An arginine on a helix of the target, a SinR family protein from Phyllobacteriaceae, offers a binder both a positive charge to pair with and a long stalk to lean on. Our binder is a nanobody. All structures and binding effects here come from computation, not measurement.

Target: MIIYAVLPETDSPALDGRIFELFQGNCRKIGVGQWLIAANLTVQGVTELIGVDKGTYGRTVVVGVESYYGWHLKDVWDWIALKRGQP

Starting nanobody: EVQLVESGGGLVQAGGSLRLSCAASGFSISGGVAYWYRQAPGKEREWVAAISSSSITLYADSVKGRFTISRDNSKNTVYLQMNSLKPEDTAVYYCNVDKQKRPGVVDSYWGQGTQVTVSS

Numbering runs sequentially along each chain. Initially, the binder's Asp98 forms a salt bridge with that arginine, Arg18, while its Tyr35, Trp47 and Leu58 gather around the target's Leu22. Each mutant is compared with the parent sequence, the best design so far. Edited residues are always the binder's.

Q: What happens to binding with isoleucine in place of both Ser30 and Thr57, and threonine in place of Val105?

A: Predicted binding becomes much weaker, with no reliable docking. Ser30 (CDR1) and Val105 (CDR3) have no steady contacts in the parent, and Thr57 (CDR2) only grazes the target's Leu41, so the contacts don't explain the loss.

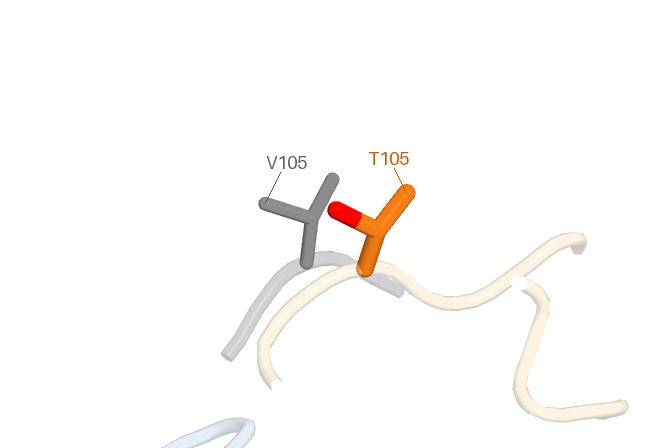
Threonine in place of Val105, with no target residue near enough to draw; close-ups show old side chains gray, new ones orange and target residues blue. Here and below, any dashes link polar atoms that lie close in one sampled model; only those that persist from model to model count as bonds in the text.

Q: Do isoleucine in place of Ser53 and aspartate in place of Ser54 compromise binding?

A: Yes, severely in the prediction, which finds no dependable pose. In this part of CDR2, Ser53 brushes the target and Ser54 hydrogen-bonds to its Glu48. Aspartate may repel that glutamate, though neither edit is tested alone.

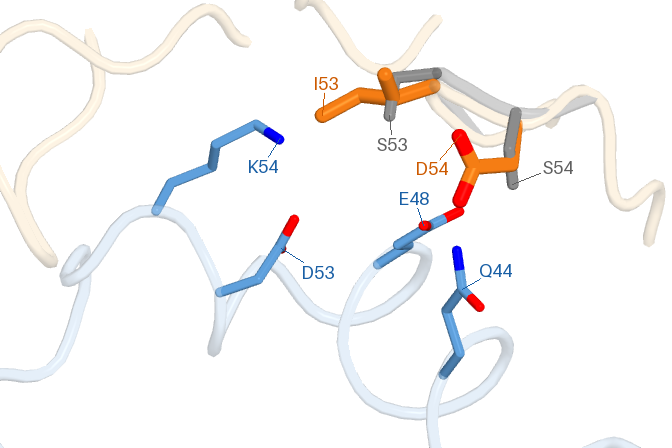
Ile53 and Asp54 overlaid on the parent's pose, near the target's Glu48 and Lys54.

Q: Would a mutant with glutamine in place of Gly31, histidine in place of Val33 and tyrosine in place of Ser54 beat the parent sequence?

A: Probably not; it is predicted to fall far short, without settling into a pose. In the parent, Gly31's backbone hydrogen-bonds to the target's Lys54, Val33 skims Glu48 and Leu49, and Ser54 bonds to Glu48. Every replacement is larger, so crowding is plausible.

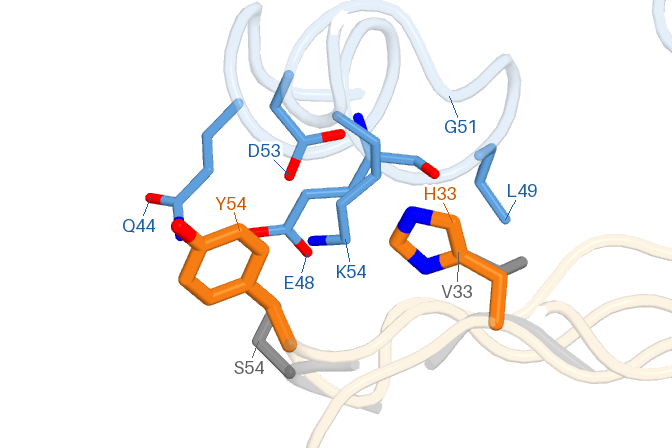
His33 and Tyr54 overlaid on the parent's pose, near the target's Glu48, Leu49 and Lys54.

Q: What follows from arginine in place of both Val33 and Lys101, with isoleucine in place of Thr57?

A: Predicted binding becomes stronger, and this is the new parent sequence. Where valine hardly made contact, Arg33 reaches from CDR1 to lie against the target's Ile50 and Gly51 and hydrogen-bond to Thr56. The binder's Gly104 also gains a backbone-to-backbone bond with the target's Gly55. Ile57 still only grazes Leu41, and position 101 in CDR3 remains unengaged. Arg33's length and polar tip look useful, but the edits share the credit.

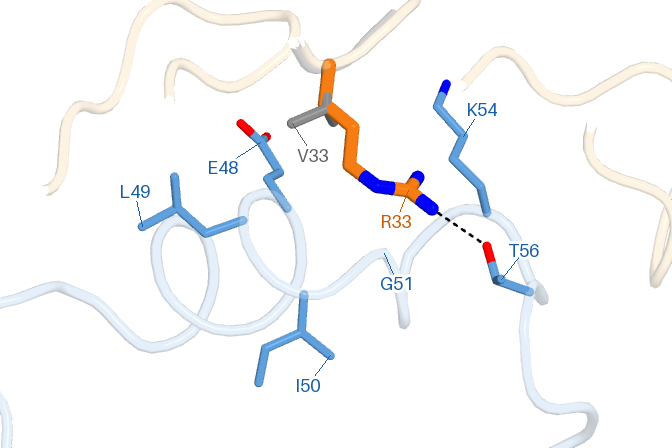
Arginine in place of Val33, with the target's Ile50, Gly51 and Thr56.

Q: Do valine in place of Ile51, leucine in place of Ser52 and phenylalanine in place of Leu58 hurt binding?

A: Yes, predicted binding suffers badly, and the pose becomes uncertain. Ile51 is marginal to the interface, but Ser52 hydrogen-bonds to the target's Glu48 and Leu58 nestles against Leu22, Phe23 and Leu49. Leucine cannot replace serine's hydroxyl, and phenylalanine may overfill the hydrophobic patch.

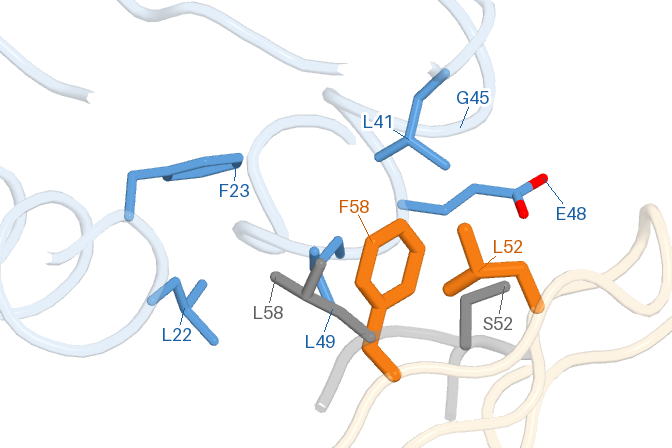
Leu52 and Phe58, with the target's Leu22, Phe23, Glu48 and Leu49.

Q: Would aspartate in place of Tyr35, with valine in place of Ser53, outdo the parent?

A: Probably not; modelled binding is far weaker, with no trustworthy pose. Ser53 merely brushes the target's Glu48, whereas Tyr35 in CDR1 rests on Arg18 and Leu22 and hydrogen-bonds to Leu49's backbone. Aspartate might seem a good partner for Arg18, but it likely lacks the ring's reach and packing surface.

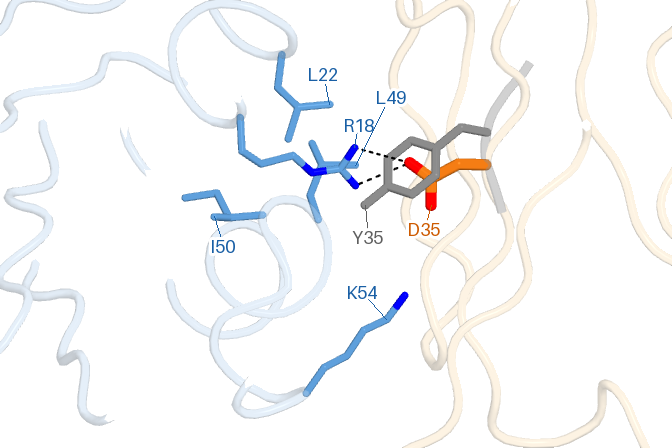
Aspartate in place of Tyr35, with the target's Arg18, Leu22 and Leu49.

Q: How does binding respond to asparagine in place of Gly31 and threonine in place of Arg33?

A: It is predicted to become much weaker. Position 31 only skims the target's Lys54 either way. Thr33 hydrogen-bonds to Lys54 and the backbone of Glu48, and the binder's Val106 gains contact with Lys54. But arginine's hold on Ile50, Gly51 and Thr56 goes, as does the Gly104 backbone bond to Gly55. The new contacts appear to be a poor trade.

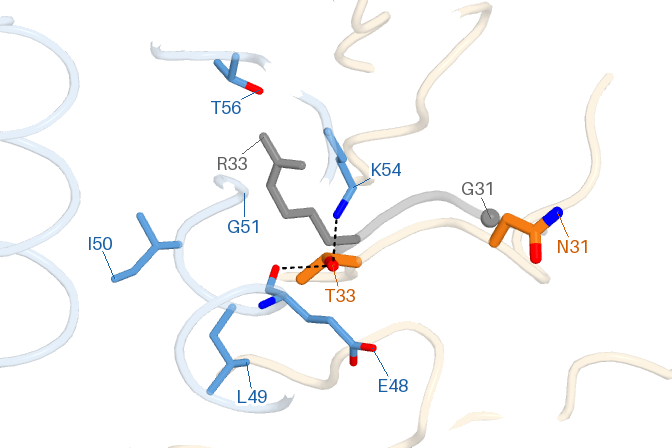
Thr33 and Asn31, with the target's Glu48, Ile50, Lys54 and Thr56.

Q: Does isoleucine in place of Ser30 compromise binding?

A: It doesn't; predicted binding strengthens, and the edit joins the parent sequence. The contacts offer no explanation: neither residue steadily touches the target, and the binder's Ser52 even loses its packing against Leu49. Both isoleucines from the first mutant have now appeared in improved designs, which casts suspicion on its threonine at 105 without proving anything.

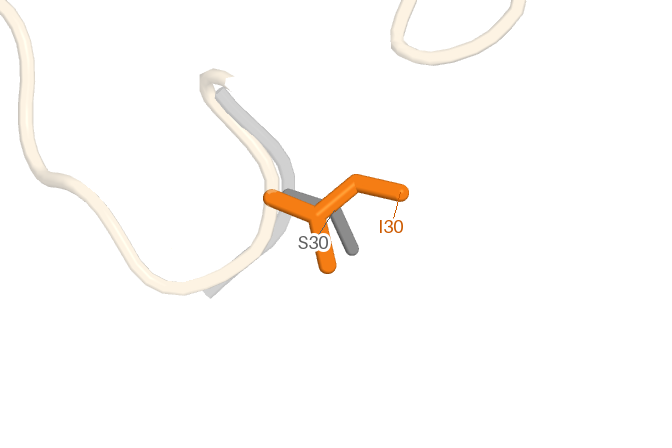
Isoleucine in place of Ser30, with no target residue close enough to draw.

Q: If built, would a mutant with glutamine in place of Asn96 beat the parent?

A: Probably not; it is predicted to fall short. At the base of CDR3, both amides only graze the target's Arg18, so the contacts leave the decline unexplained.

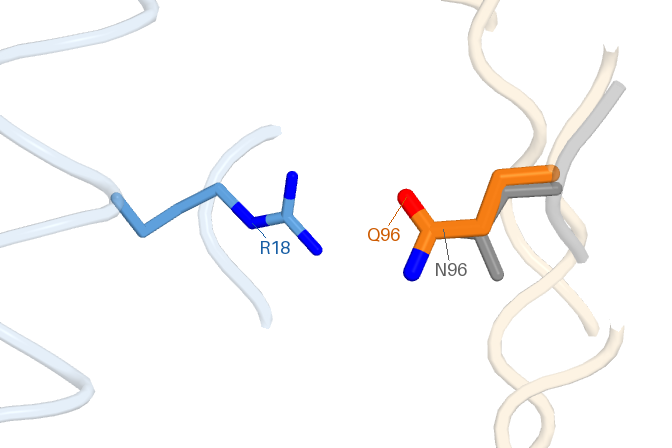
Glutamine in place of Asn96, beside the target's Arg18.

Q: What is the effect of glutamine in place of Asn96 together with leucine in place of Gln100?

A: Computed binding becomes weaker. Gln96 again only skims Arg18. Gln100 in CDR3 lies against the target's Lys54 and Thr56 and hydrogen-bonds to the latter; leucine, lacking an amide, keeps only Lys54. The binder's Arg33 also slips off Ile50. Since Gln96 is unfavorable alone, leucine's share is unclear here.

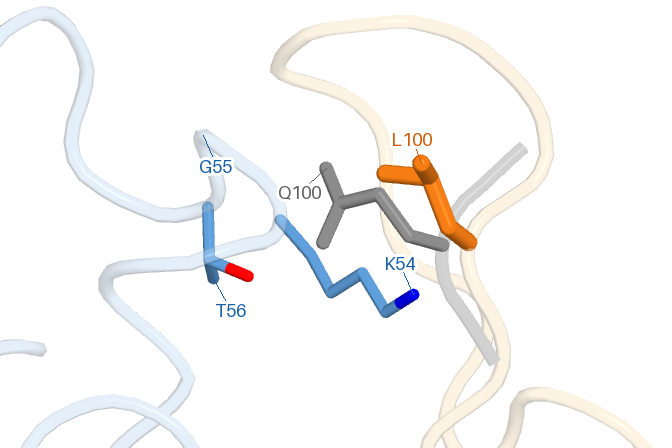
Leucine in place of Gln100, with the target's Lys54, Gly55 and Thr56.

Q: Is binding compromised by aspartate in place of Tyr35 and tyrosine in place of Ser52?

A: Yes, heavily in the model, and no credible pose emerges. The ring that covers the target's Arg18 and Leu22 is gone, while a bulky one replaces the small serine bonded to Glu48. Either could be responsible.

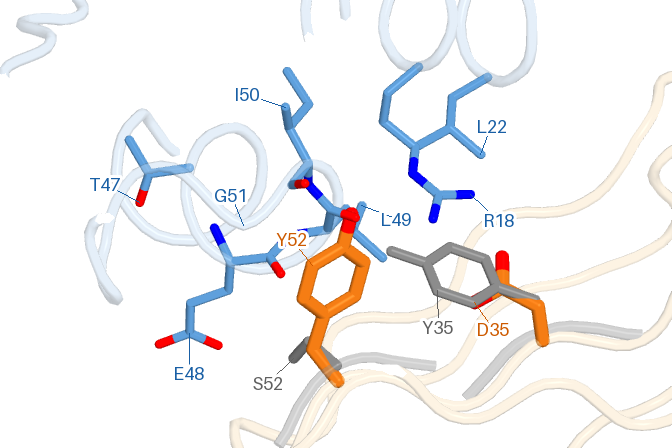
Asp35 and Tyr52 overlaid on the parent's pose, near the target's Arg18, Leu22 and Glu48.

Q: Would alanine in place of Gly32 and leucine in place of Gly104 beat the parent?

A: Most likely, yes; predicted binding improves, and both edits enter the parent sequence. Leu104 in CDR3 keeps the backbone bond to the target's Gly55 and adds packing against Tyr57 and Gly58, while the binder's Ser52 regains Leu49. Position 32 in CDR1 makes no steady contact before or after. A hydrophobic side chain meeting an aromatic ring is the visible gain, though alanine could help by stiffening its loop.

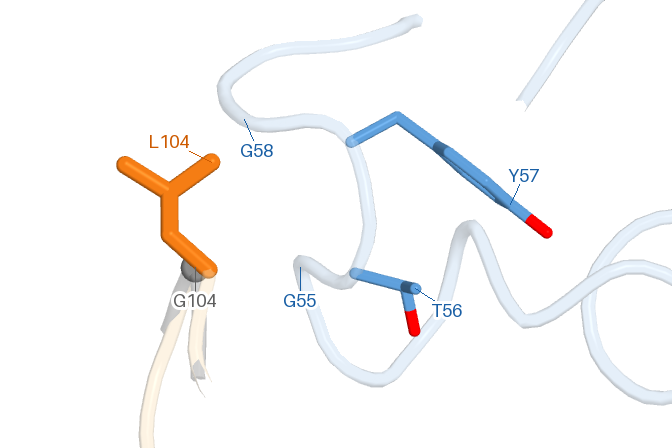
Leucine in place of Gly104, with the target's Gly55, Tyr57 and Gly58.

Q: What does leucine in place of Gln100 do by itself?

A: Predicted binding becomes much weaker, and the docking is no longer reliable. With the edit isolated, glutamine's packing on the target's Lys54 and Thr56 and its hydrogen bond to Thr56 look important. This spot seems to need a polar tip.

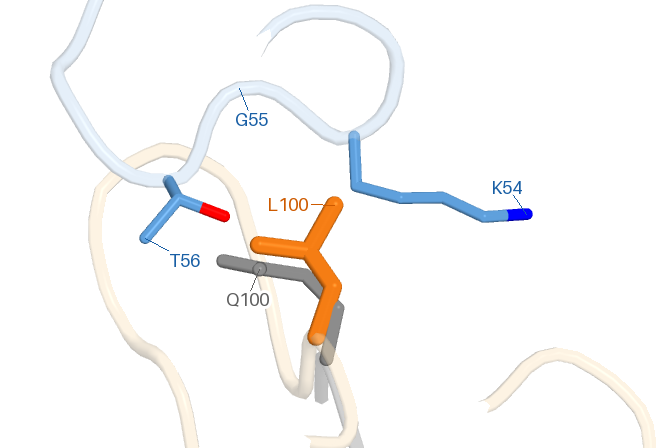
Leu100 overlaid on the parent's pose, near the target's Lys54 and Thr56.

Q: Does alanine in place of Val106 hurt binding?

A: Yes, modelled binding weakens. This CDR3 valine rests against the target's Thr56, while alanine makes no steady contact, presumably because it is too short.

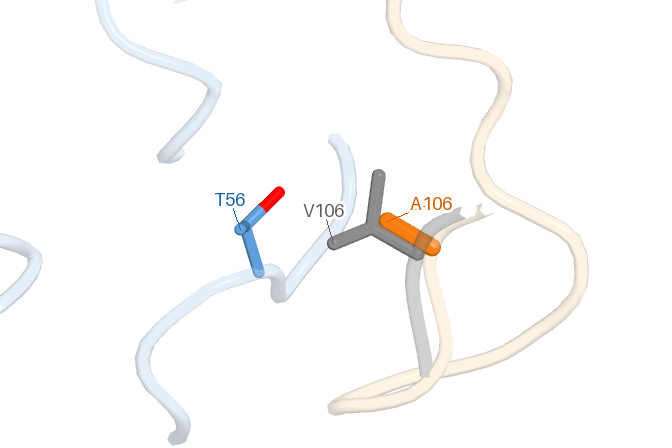
Alanine in place of Val106, beside the target's Thr56.

Q: Would tryptophan in place of Tyr35 improve on the parent?

A: Probably not; it is predicted to fall far short, with no convincing pose. Tryptophan is still aromatic, but it is bulkier and lacks the hydroxyl for bonding to the backbone of the target's Leu49. Together with the aspartate mutants, this suggests the space beside Arg18 and Leu22 suits tyrosine's particular shape.

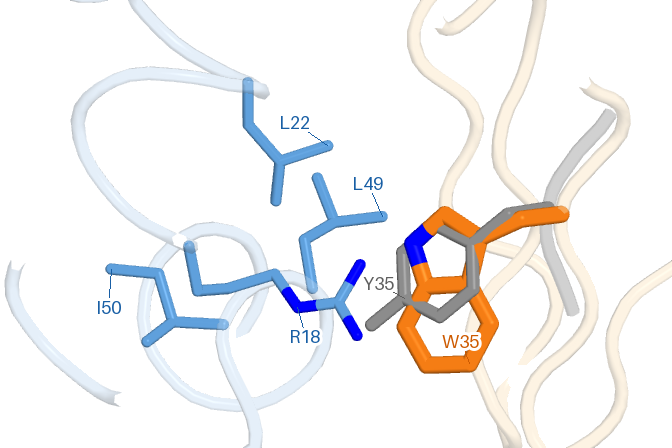
Tryptophan in place of Tyr35, with the target's Arg18, Leu22 and Leu49.

Q: What do glutamine in place of Asn96 and leucine in place of Gln100 do to the current parent?

A: Predicted binding becomes much weaker. This time Gln96 hydrogen-bonds to the target's Arg18, and the binder's Arg33 no longer sits near that like charge. However, Leu100 loses steady contact altogether, Arg33 leaves Ile50, and Leu104 loses its backbone bond to Gly55. The gains apparently cannot offset a looser grip on the target's loop.

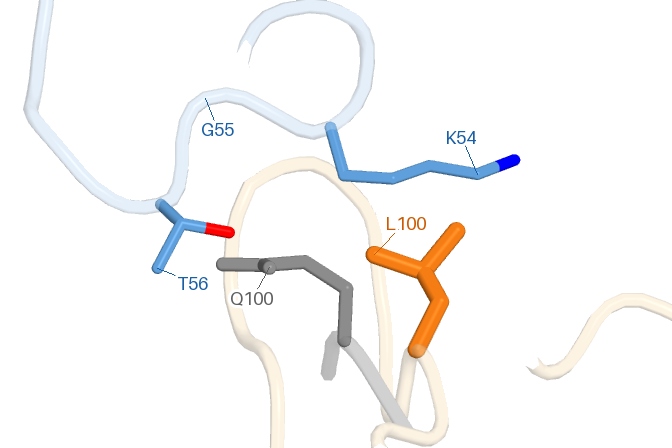
Leucine in place of Gln100, near the target's Lys54, Gly55 and Thr56.

The best design is the twelfth mutant, carrying Ile30, Ala32, Arg33, Ile57, Arg101 and Leu104. Its interface is confidently modelled, and it is predicted to bind far better than the starting nanobody.

Final nanobody: EVQLVESGGGLVQAGGSLRLSCAASGFSIIGARAYWYRQAPGKEREWVAAISSSSIILYADSVKGRFTISRDNSKNTVYLQMNSLKPEDTAVYYCNVDKQRRPLVVDSYWGQGTQVTVSS

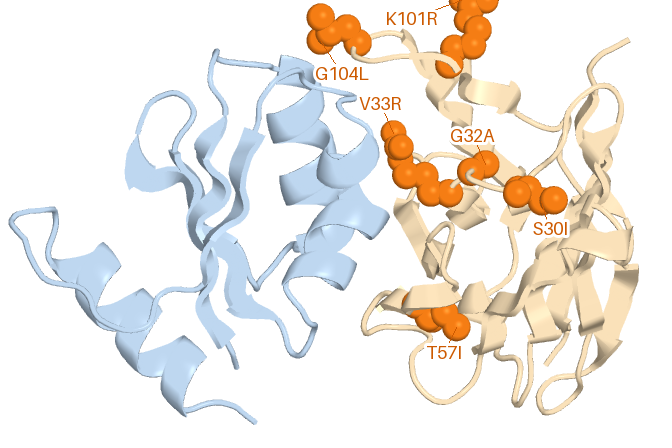
The final complex, target pale blue and binder pale orange, with side chains that differ from the start as orange spheres.

So what does this target want? Along its helices, the predictions favor tyrosine at binder position 35, leucine at 58 on the hydrophobic patch, and small hydroxyl-bearing serines at 52 and 54 facing Glu48. Asp98 pairs with Arg18, and framework residues Tyr37 and Trp47 meet Glu21, though these three are never varied.

On the target's loop from Gly55 to Gly58, the predictions favor a long arginine at binder position 33, a polar glutamine at 100, and hydrophobic leucine and valine at 104 and 106. Isoleucine at 30 also helps, for unclear reasons. They disfavor tryptophan at 35, glutamine at 96, leucine at 100 and alanine at 106. On evidence from combined edits only, they also warn against aspartate at 35, shortening Arg33, and bulk or negative charge opposite Glu48.